Side-chain swaps in a minibinder against a bacterial cyclase

The target was a bacterial cyclase with this sequence: MTVAFRVVTEIAAPVERVFALSLDIGAHERSMADTDERAVAGTTTGTIGLGESVTWRARHFGVVWSMTSRITAMEAPGRFVDEQVRGPFAQFRHEHRFEPSVVGTRMVDEIVFRAPLGPLGWLAERIALARYLPRLIAARNAALRDELERGDPPPRRGDGRRHDRDDRDDGQRAASSPSAS

The starting design was a 68-residue minibinder: QKPPRGGIKIEIIDPDGLFDDEEKRIVDRIAELWNEVNANPDDPEYVAELDRQADEAVVELLRKHAAR

Predicted structure:
């Protein structure tokens, strides 16, 4: 028995930028900062690509959780899917879609999940649906939107490209993955 | 100052057609309460009341489902 929800987010940034940031491991960590989420195995920096996996470790309700996700589909810049391959769910699938919109990008996140087996699994699905997962994704999306909208081109003075978070690179976007912009 | 959460909308989806009309109304109300919370992060007493209403709606959904 499958439970699903959708979060729709309007972002004042181009589709290509929203898509690229959504695949950036550091951006995901920043967007989930309240849970202390960290990439601890797999693709742990830069941009994650099709067929790659990442293991996330986070604190929820005072307990440390781990979840390994894999990118199982990608059609840049409009879509990608990540799925749990190991973690607390029986199934977890997250489809990301990115469409042009009047404000910039309409980002659609569809999540389908099943809790572990048994009658308590059924109850846990309803509680997670009602209390936690949709609001967690909405909070992540708000943080990504804030970051993307701060990155809009500055007033007509400069290029706005500064490398505050890396001082070791000399020509590359701060450890950006080769597979992303 | 916390900005409003306008432009973020949560919707519960029933791709397998598991919810009858009454259950659908309950799940739609839950999503509506979440969207109101998202729009009002600066009012902790209002958020707590909306969370309480969402909890009651989840309980109502569980009772209805168990009675089938």
């Amino acid at each position: 028995m499958t439970v699903a929800f959708r979060v729709v987010t309007e972002i004042a940034a181009p589709v290509e930028r929203v898509f690229a940031l959504s695949l950036d491991i550091g951006a995901h960590e920043r967007s989930m900062a309240d849970t202390d989420e960290r990439a601890v195995a797999g693709t742990t920096t830069g941009t994650i690509g099709l067929g790659e996996s990442v293991t996330w470790r986070a604190r929820h309700f005072g307990v440390v959780w781990s979840m390994t996700s894999r990118i199982t589909a990608m059609e840049a810049p409009g879509r990608f899917v990540d799925e749990q391959v190991r973690g607390p769910f029986a199934q977890f699938r997250h489809e990301h879609r990115f469409e042009p919109s009047v404000v910039g990008t309409r980002m659609v996140d569809e999540i389908v999940f099943r809790a572990p087996l048994g009658p308590l699994g059924w109850l846990a699905e309803r509680i997670a649906l009602a209390r936690y997962l949709p609001r967690l994704i909405a909070a992540r999306n708000a943080a990504l939107r804030d970051e993307l909208e701060r990155g809009d081109p500055p007033p007509r003075r400069g290029d706005g490209r500064r490398h505050d978070r890396d001082d070791r690179d000399d020509g590359q976007r701060a450890a950006s993955s080769p597979s992303a912009s | 100052q916390k900005p409003p959460r306008g432009g973020i909308k949560i919707e519960i989806i029933d791709p397998d057609g598991l919810f009858d009309d009454e259950e659908k109304r309950i799940v739609d109300r839950i999503a509506e309460l979440w969207n109101e919370v998202n729009a009002n992060p600066d009012d902790p007493e209002y958020v707590a009341e909306l969370d309480r209403q969402a909890d009651e709606a989840v309980v109502e959904l569980l009772r209805k489902h168990a009675a089938r």

The site combined a strand near the target's N-terminus with a helical region running from W122 to R145. Binder residues G7 to I13 lay alongside the strand, pairing backbone to backbone with target E10, V8, R6 and A4. The binder's two helices met the helical region, where nonpolar residues such as L123, A130 and P134 sat among the arginines R126, R131 and R135.

All the complexes described here were modeled, and every binding outcome is a prediction drawn from them, not a measurement. Each variant was compared with the parent sequence, meaning the best design up to that point.

G6→M was predicted to be neutral. In the binder's N-terminal loop, the glycine had only grazed target R145, while the methionine formed a hydrogen bond to it through the backbone. That bond needs no particular side chain, and the added bulk found no partner of its own. The parent sequence stayed as it was.

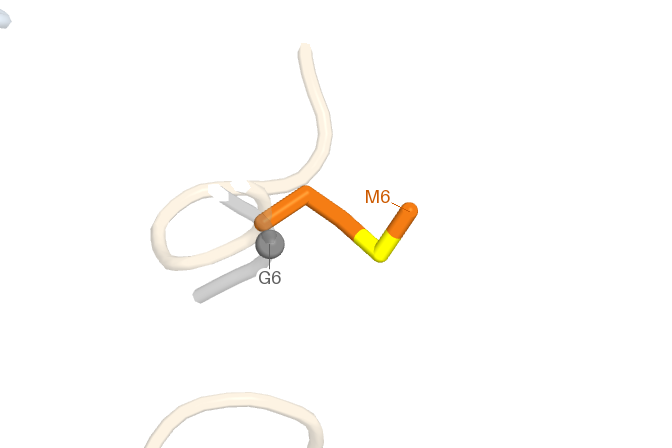
G6→M, with no target residue near enough to draw; close-ups show the old side chain in gray, the new one in orange and target residues in blue. In every panel, a dashed line is a polar contact in that particular model; only those that persist from model to model count as bonds in the text.

A54→V scored level with the parent sequence and was not kept. Neither residue at this position in the binder's second helix made a lasting contact with the target. Elsewhere, binder D16 came against target M1 and binder E23 formed a salt bridge with target R126, but these additions brought no overall gain.

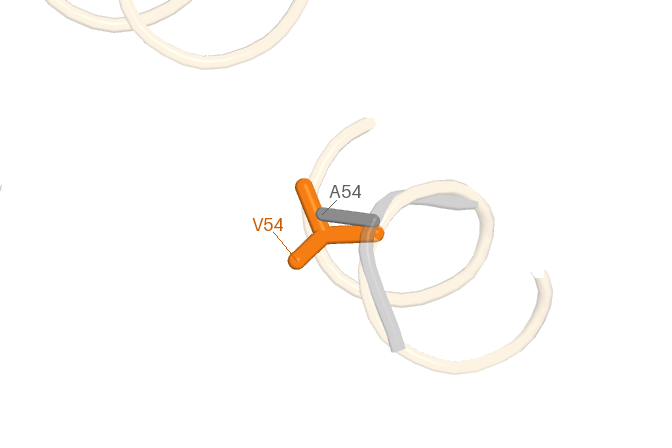
A54→V, with the old binder overlaid on the new pose and no target residue near enough to draw.

K9→E/I13→L was a better predicted binder and became the parent sequence. Binder position 9, in the strand, kept its backbone hydrogen bond with target V8. Position 13, in the loop just beyond, kept its backbone bond with target A4 and still rested against A4, F5 and R6. The unchanged contacts did not explain the gain. Leucine branches farther from the backbone than isoleucine and may have fitted more easily, or replacing the lysine may have helped near an arginine-rich site. Neither swap can be credited alone.

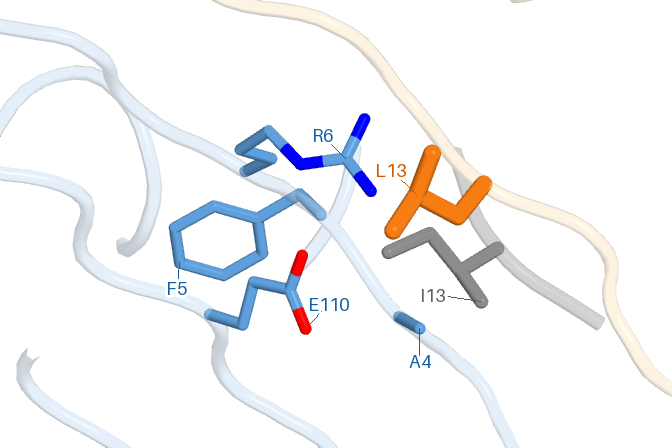
I13→L beside target A4, F5, R6 and E110.

With R5→H/L13→T, predicted binding was much weaker, and the variant was discarded. Binder R5 had only brushed target R145, whereas L13 had covered target A4, F5 and R6. The variant could not be placed reliably on the target, so its contacts could not be interpreted. A small, polar threonine may have been a poor substitute for leucine at the end of the paired strand, but the histidine could also have contributed.

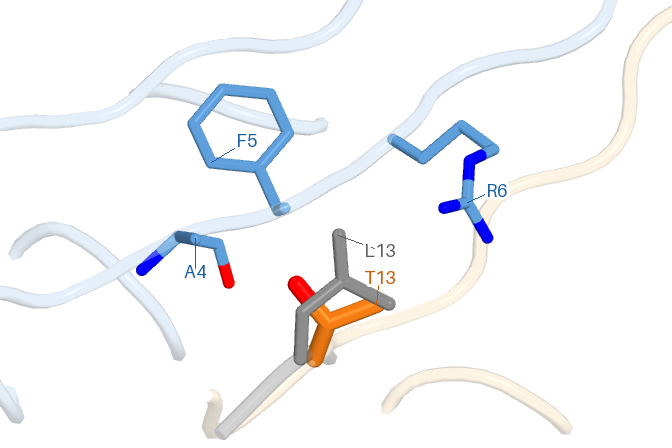
L13→T with target A4, F5 and R6.

R5→Y was predicted to be deleterious and was dropped. The tyrosine lay against target A142, a firmer contact than the arginine's glancing one with R145, so contacts alone did not account for the decline. The target has acidic residues nearby, D146 and E149, and a flexible positive side chain may have suited those surroundings better than a ring.

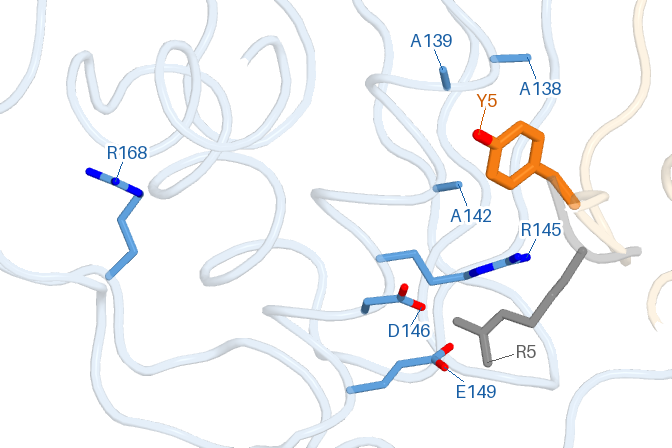
R5→Y near target A138, A139, A142, R145, D146, E149 and R168.

I8→L scored below the parent sequence, which kept its isoleucine. From the binder's strand, I8 had fitted between target T9 on one side and A138, A142 and R145 on the other. Leucine reached V7 but let go of R145. New contacts from binder P4 to target V8 and E10, and a backbone hydrogen bond from binder G7 to R145, did not compensate. Isoleucine's branch next to the backbone favors strand geometry and probably matched this crevice better.

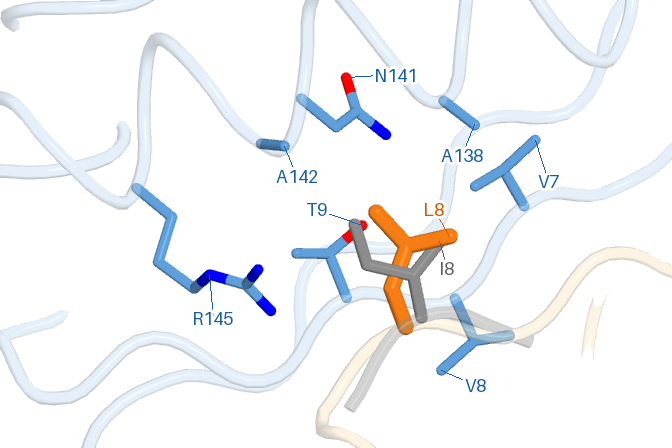
I8→L among target V7, V8, T9, A138, N141, A142 and R145.

R5→F/L13→F was a poorer predicted binder and was set aside. At binder position 5, phenylalanine skimmed target R145 as the arginine had. At position 13, it preserved the backbone bond to target A4 and the contacts with target A4, F5 and R6. The contacts gave no clear cause. Since a ring at position 5 had already been unfavorable by itself, the loss could not be assigned to position 13.

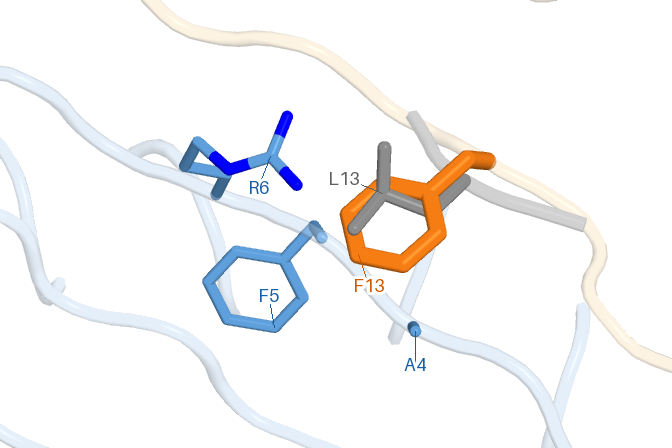
L13→F against target A4, F5 and R6.

For I12→L, predicted binding was weaker, so the swap was not retained. Both side chains reached from the binder's strand to target L129, and binder I30 even gained a contact with target A130. No lost partner explained the result. As at position 8, isoleucine's shape and preference for strands may have mattered.

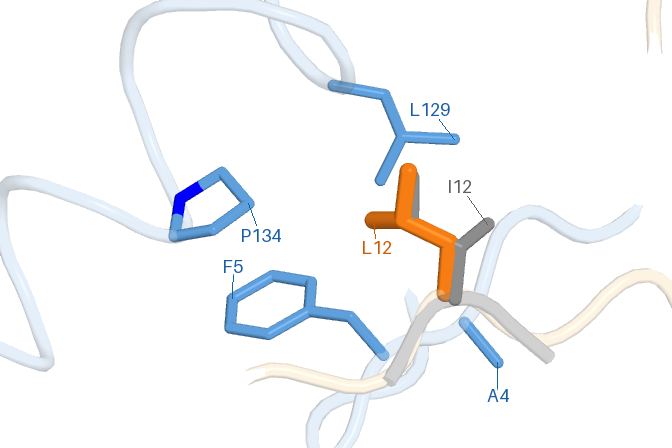
I12→L near target A4, F5, L129 and P134.

E9→L made no appreciable difference to predicted binding, and the glutamate stayed. Like lysine and glutamate before it, leucine at binder position 9 engaged target V8 only through the backbone. A negative charge was therefore apparently unnecessary here, although this did not settle whether removing the original lysine had helped.

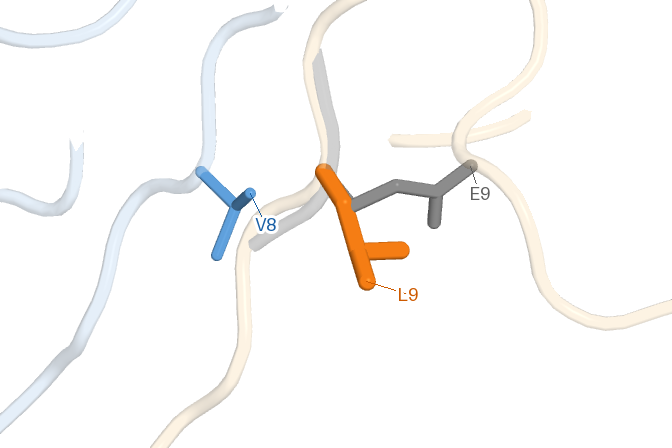
E9→L beside target V8.

L13→F/E23→D scored below the parent sequence and was not adopted. The phenylalanine again kept the leucine's contacts with target A4, F5 and R6. In the binder's first helix, E23 had formed a salt bridge with target R126, which the aspartate, one carbon shorter, did not sustain. Binder F19 also left target L129 and binder W34 lost its nonpolar contact with A130, while binder P15 gained a contact with T2. The lost bridge was a plausible cause, but the larger ring at position 13 may have shared the blame.

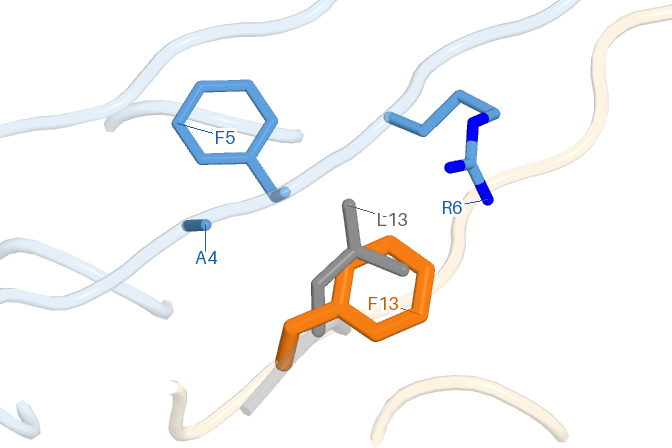
L13→F with target A4, F5 and R6.

L61→I was predicted to be neutral, leaving the parent sequence unchanged. The leucine, in the binder's second helix, had made only slight contact with target R126 and A130, and the isoleucine made none that persisted. Exchanging these isomers seemed to matter little at the margin of the interface.

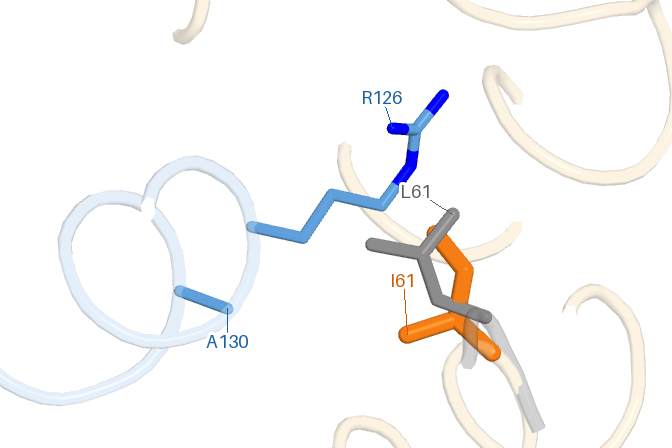
L61→I near target R126 and A130.

Q1→G was neither a better nor a poorer predicted binder, and it was not carried forward. The binder's first residue had no lasting contact with the target in either form, so removing its side chain took nothing evident from the interface.

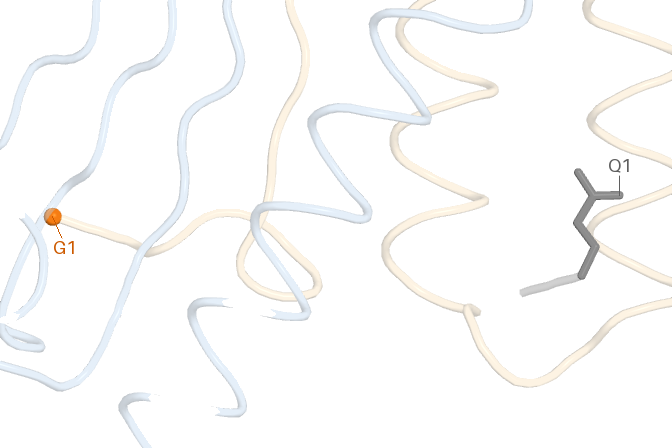
Q1→G, with the old binder overlaid on the new pose and no target residue close enough to show.

D55→Y was predicted to be deleterious, and the aspartate was retained. From the binder's second helix, D55 had formed a salt bridge with target R131. The bulky, uncharged tyrosine hardly reached that arginine, the binder shifted on the target, and binder F19 lost contact with target L129. The charge pair had probably helped hold the helix in position.

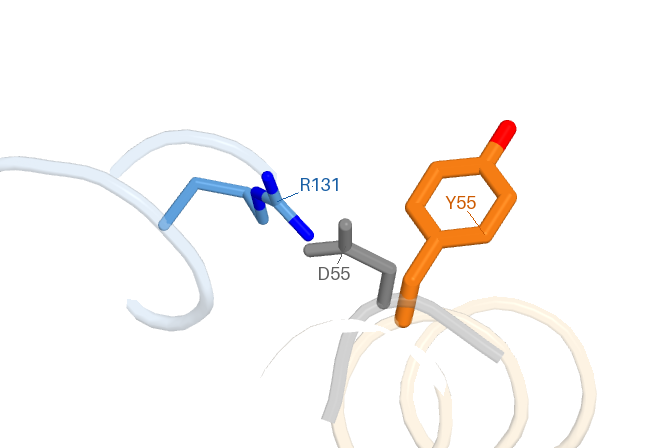
D55→Y beside target R131.

D16→F gave weaker predicted binding and was left behind. In the loop after the binder's strand, D16 had rested against target M1 and hydrogen-bonded to both the backbone and the side chain of T2. Phenylalanine touched T2 but had no polar group to make those bonds, which likely explained the loss. A new salt bridge between binder R5 and target E149 did not make up for it.

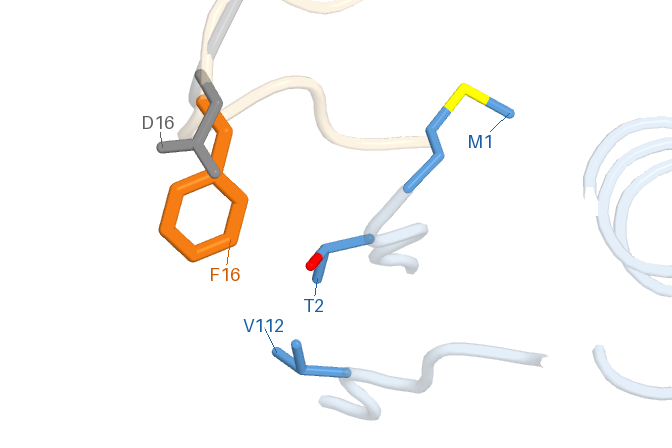
D16→F near target M1, T2 and V112.

H65→E was a far better predicted binder and took over as the parent sequence. Near the end of the binder's second helix, the histidine had leaned on target W122 and, in the outgoing parent, hydrogen-bonded to R126. Glutamate lay against both residues and formed a salt bridge with R126. Elsewhere, binder I30 gained contact with target A130 and binder W34 lost contact with P134. The large gain most likely came from giving the arginine a negatively charged partner while preserving contact with the tryptophan.

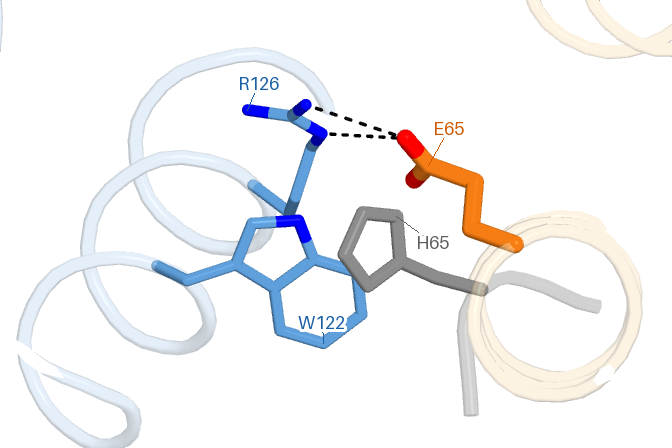
H65→E beside target W122 and R126.

D51→E scored above that new parent sequence and replaced it. Both acids, in the binder's second helix, formed a salt bridge with target R135, and the only other change was that binder I10 lost contact with target V7. The contacts did not show why the variant improved, but glutamate's extra reach may have allowed a more relaxed bridge.

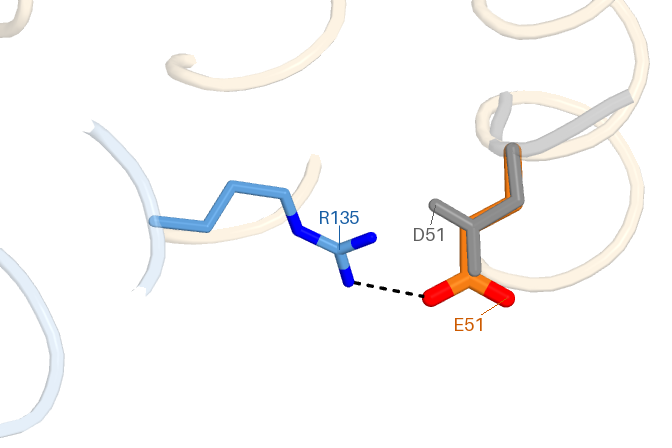
D51→E beside target R135.

W34→F was predicted to be strongly deleterious and was discarded. In the binder's first helix, tryptophan had lain against target R131 and R135 and hydrogen-bonded to the backbone of A130. Phenylalanine kept both arginine contacts but lacked the ring NH needed for that bond. Binder V58 also lost contact with A130, although binder I10 regained V7. This position appeared to need tryptophan's hydrogen-bond donor, and perhaps its size, as well as an aromatic face.

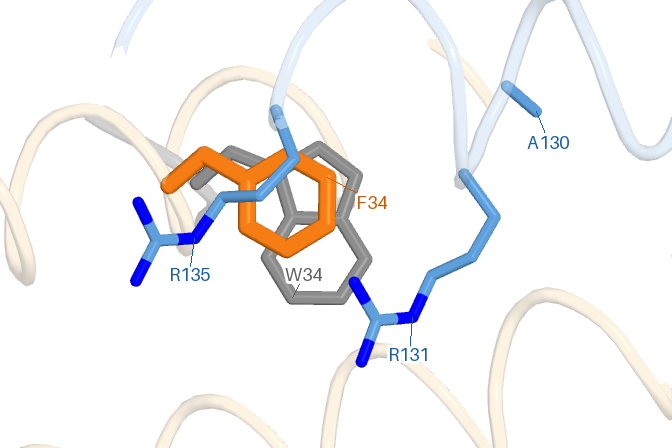
W34→F among target A130, R131 and R135.

D16→E/L62→F scored far below the parent sequence and was not kept. Glutamate preserved the binder loop's hydrogen bonds to target T2, though it rested on T2 instead of M1. In the second helix, L62 had nestled against target W122, L123 and R126, and phenylalanine traded W122 for I127. Binder I30 lost contact with target A130, and W34 lost its hydrogen bond to that residue's backbone. The larger ring may have disturbed how the helices sat on the target, but the two swaps were not tested separately.

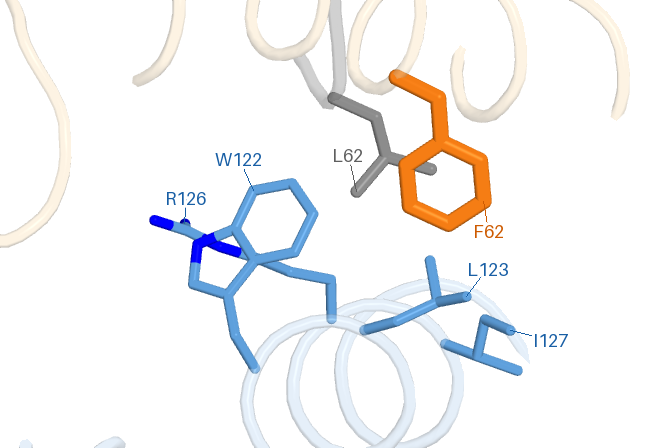
L62→F among target W122, L123, R126 and I127.

The best design overall carried K9→E/I13→L/D51→E/H65→E. It was a far better predicted binder than the starting design, and its interface was modeled with confidence.

Its sequence was: QKPPRGGIEIEILDPDGLFDDEEKRIVDRIAELWNEVNANPDDPEYVAELERQADEAVVELLRKEAAR

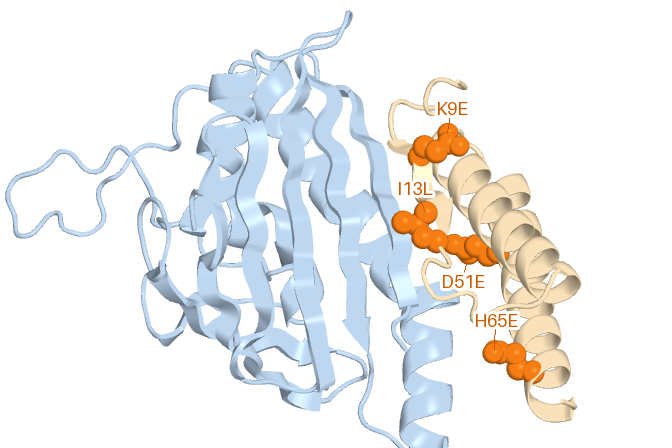
The whole final complex, with the target in pale blue, the binder in pale orange and the side chains that differ from the start as orange spheres.

For this target, the predictions favored a binder strand paired with target A4, R6, V8 and E10, with isoleucine rather than leucine at binder positions 8 and 12. Leucine at 13 belonged to the best design, though its contribution was never isolated, and aspartate at 16 supplied hydrogen bonds to target T2. Binder positions 1, 6, 9, 54 and 61 tolerated the swaps tried in the parent sequences without gain.

Along the target's helical region, the predictions favored acids facing the arginines: binder E65 for R126, D55 for R131 and E51 for R135. They also favored tryptophan at binder position 34, bonded to the backbone of target A130, with nonpolar I30, V58 and L62 completing that face. They argued against replacing binder D16 or D55 with an aromatic residue, shrinking W34 to phenylalanine, or putting tyrosine in place of R5. Phenylalanine at 13 or 62, threonine at 13 and aspartate at 23 also deserved caution, although each was tested only alongside another swap.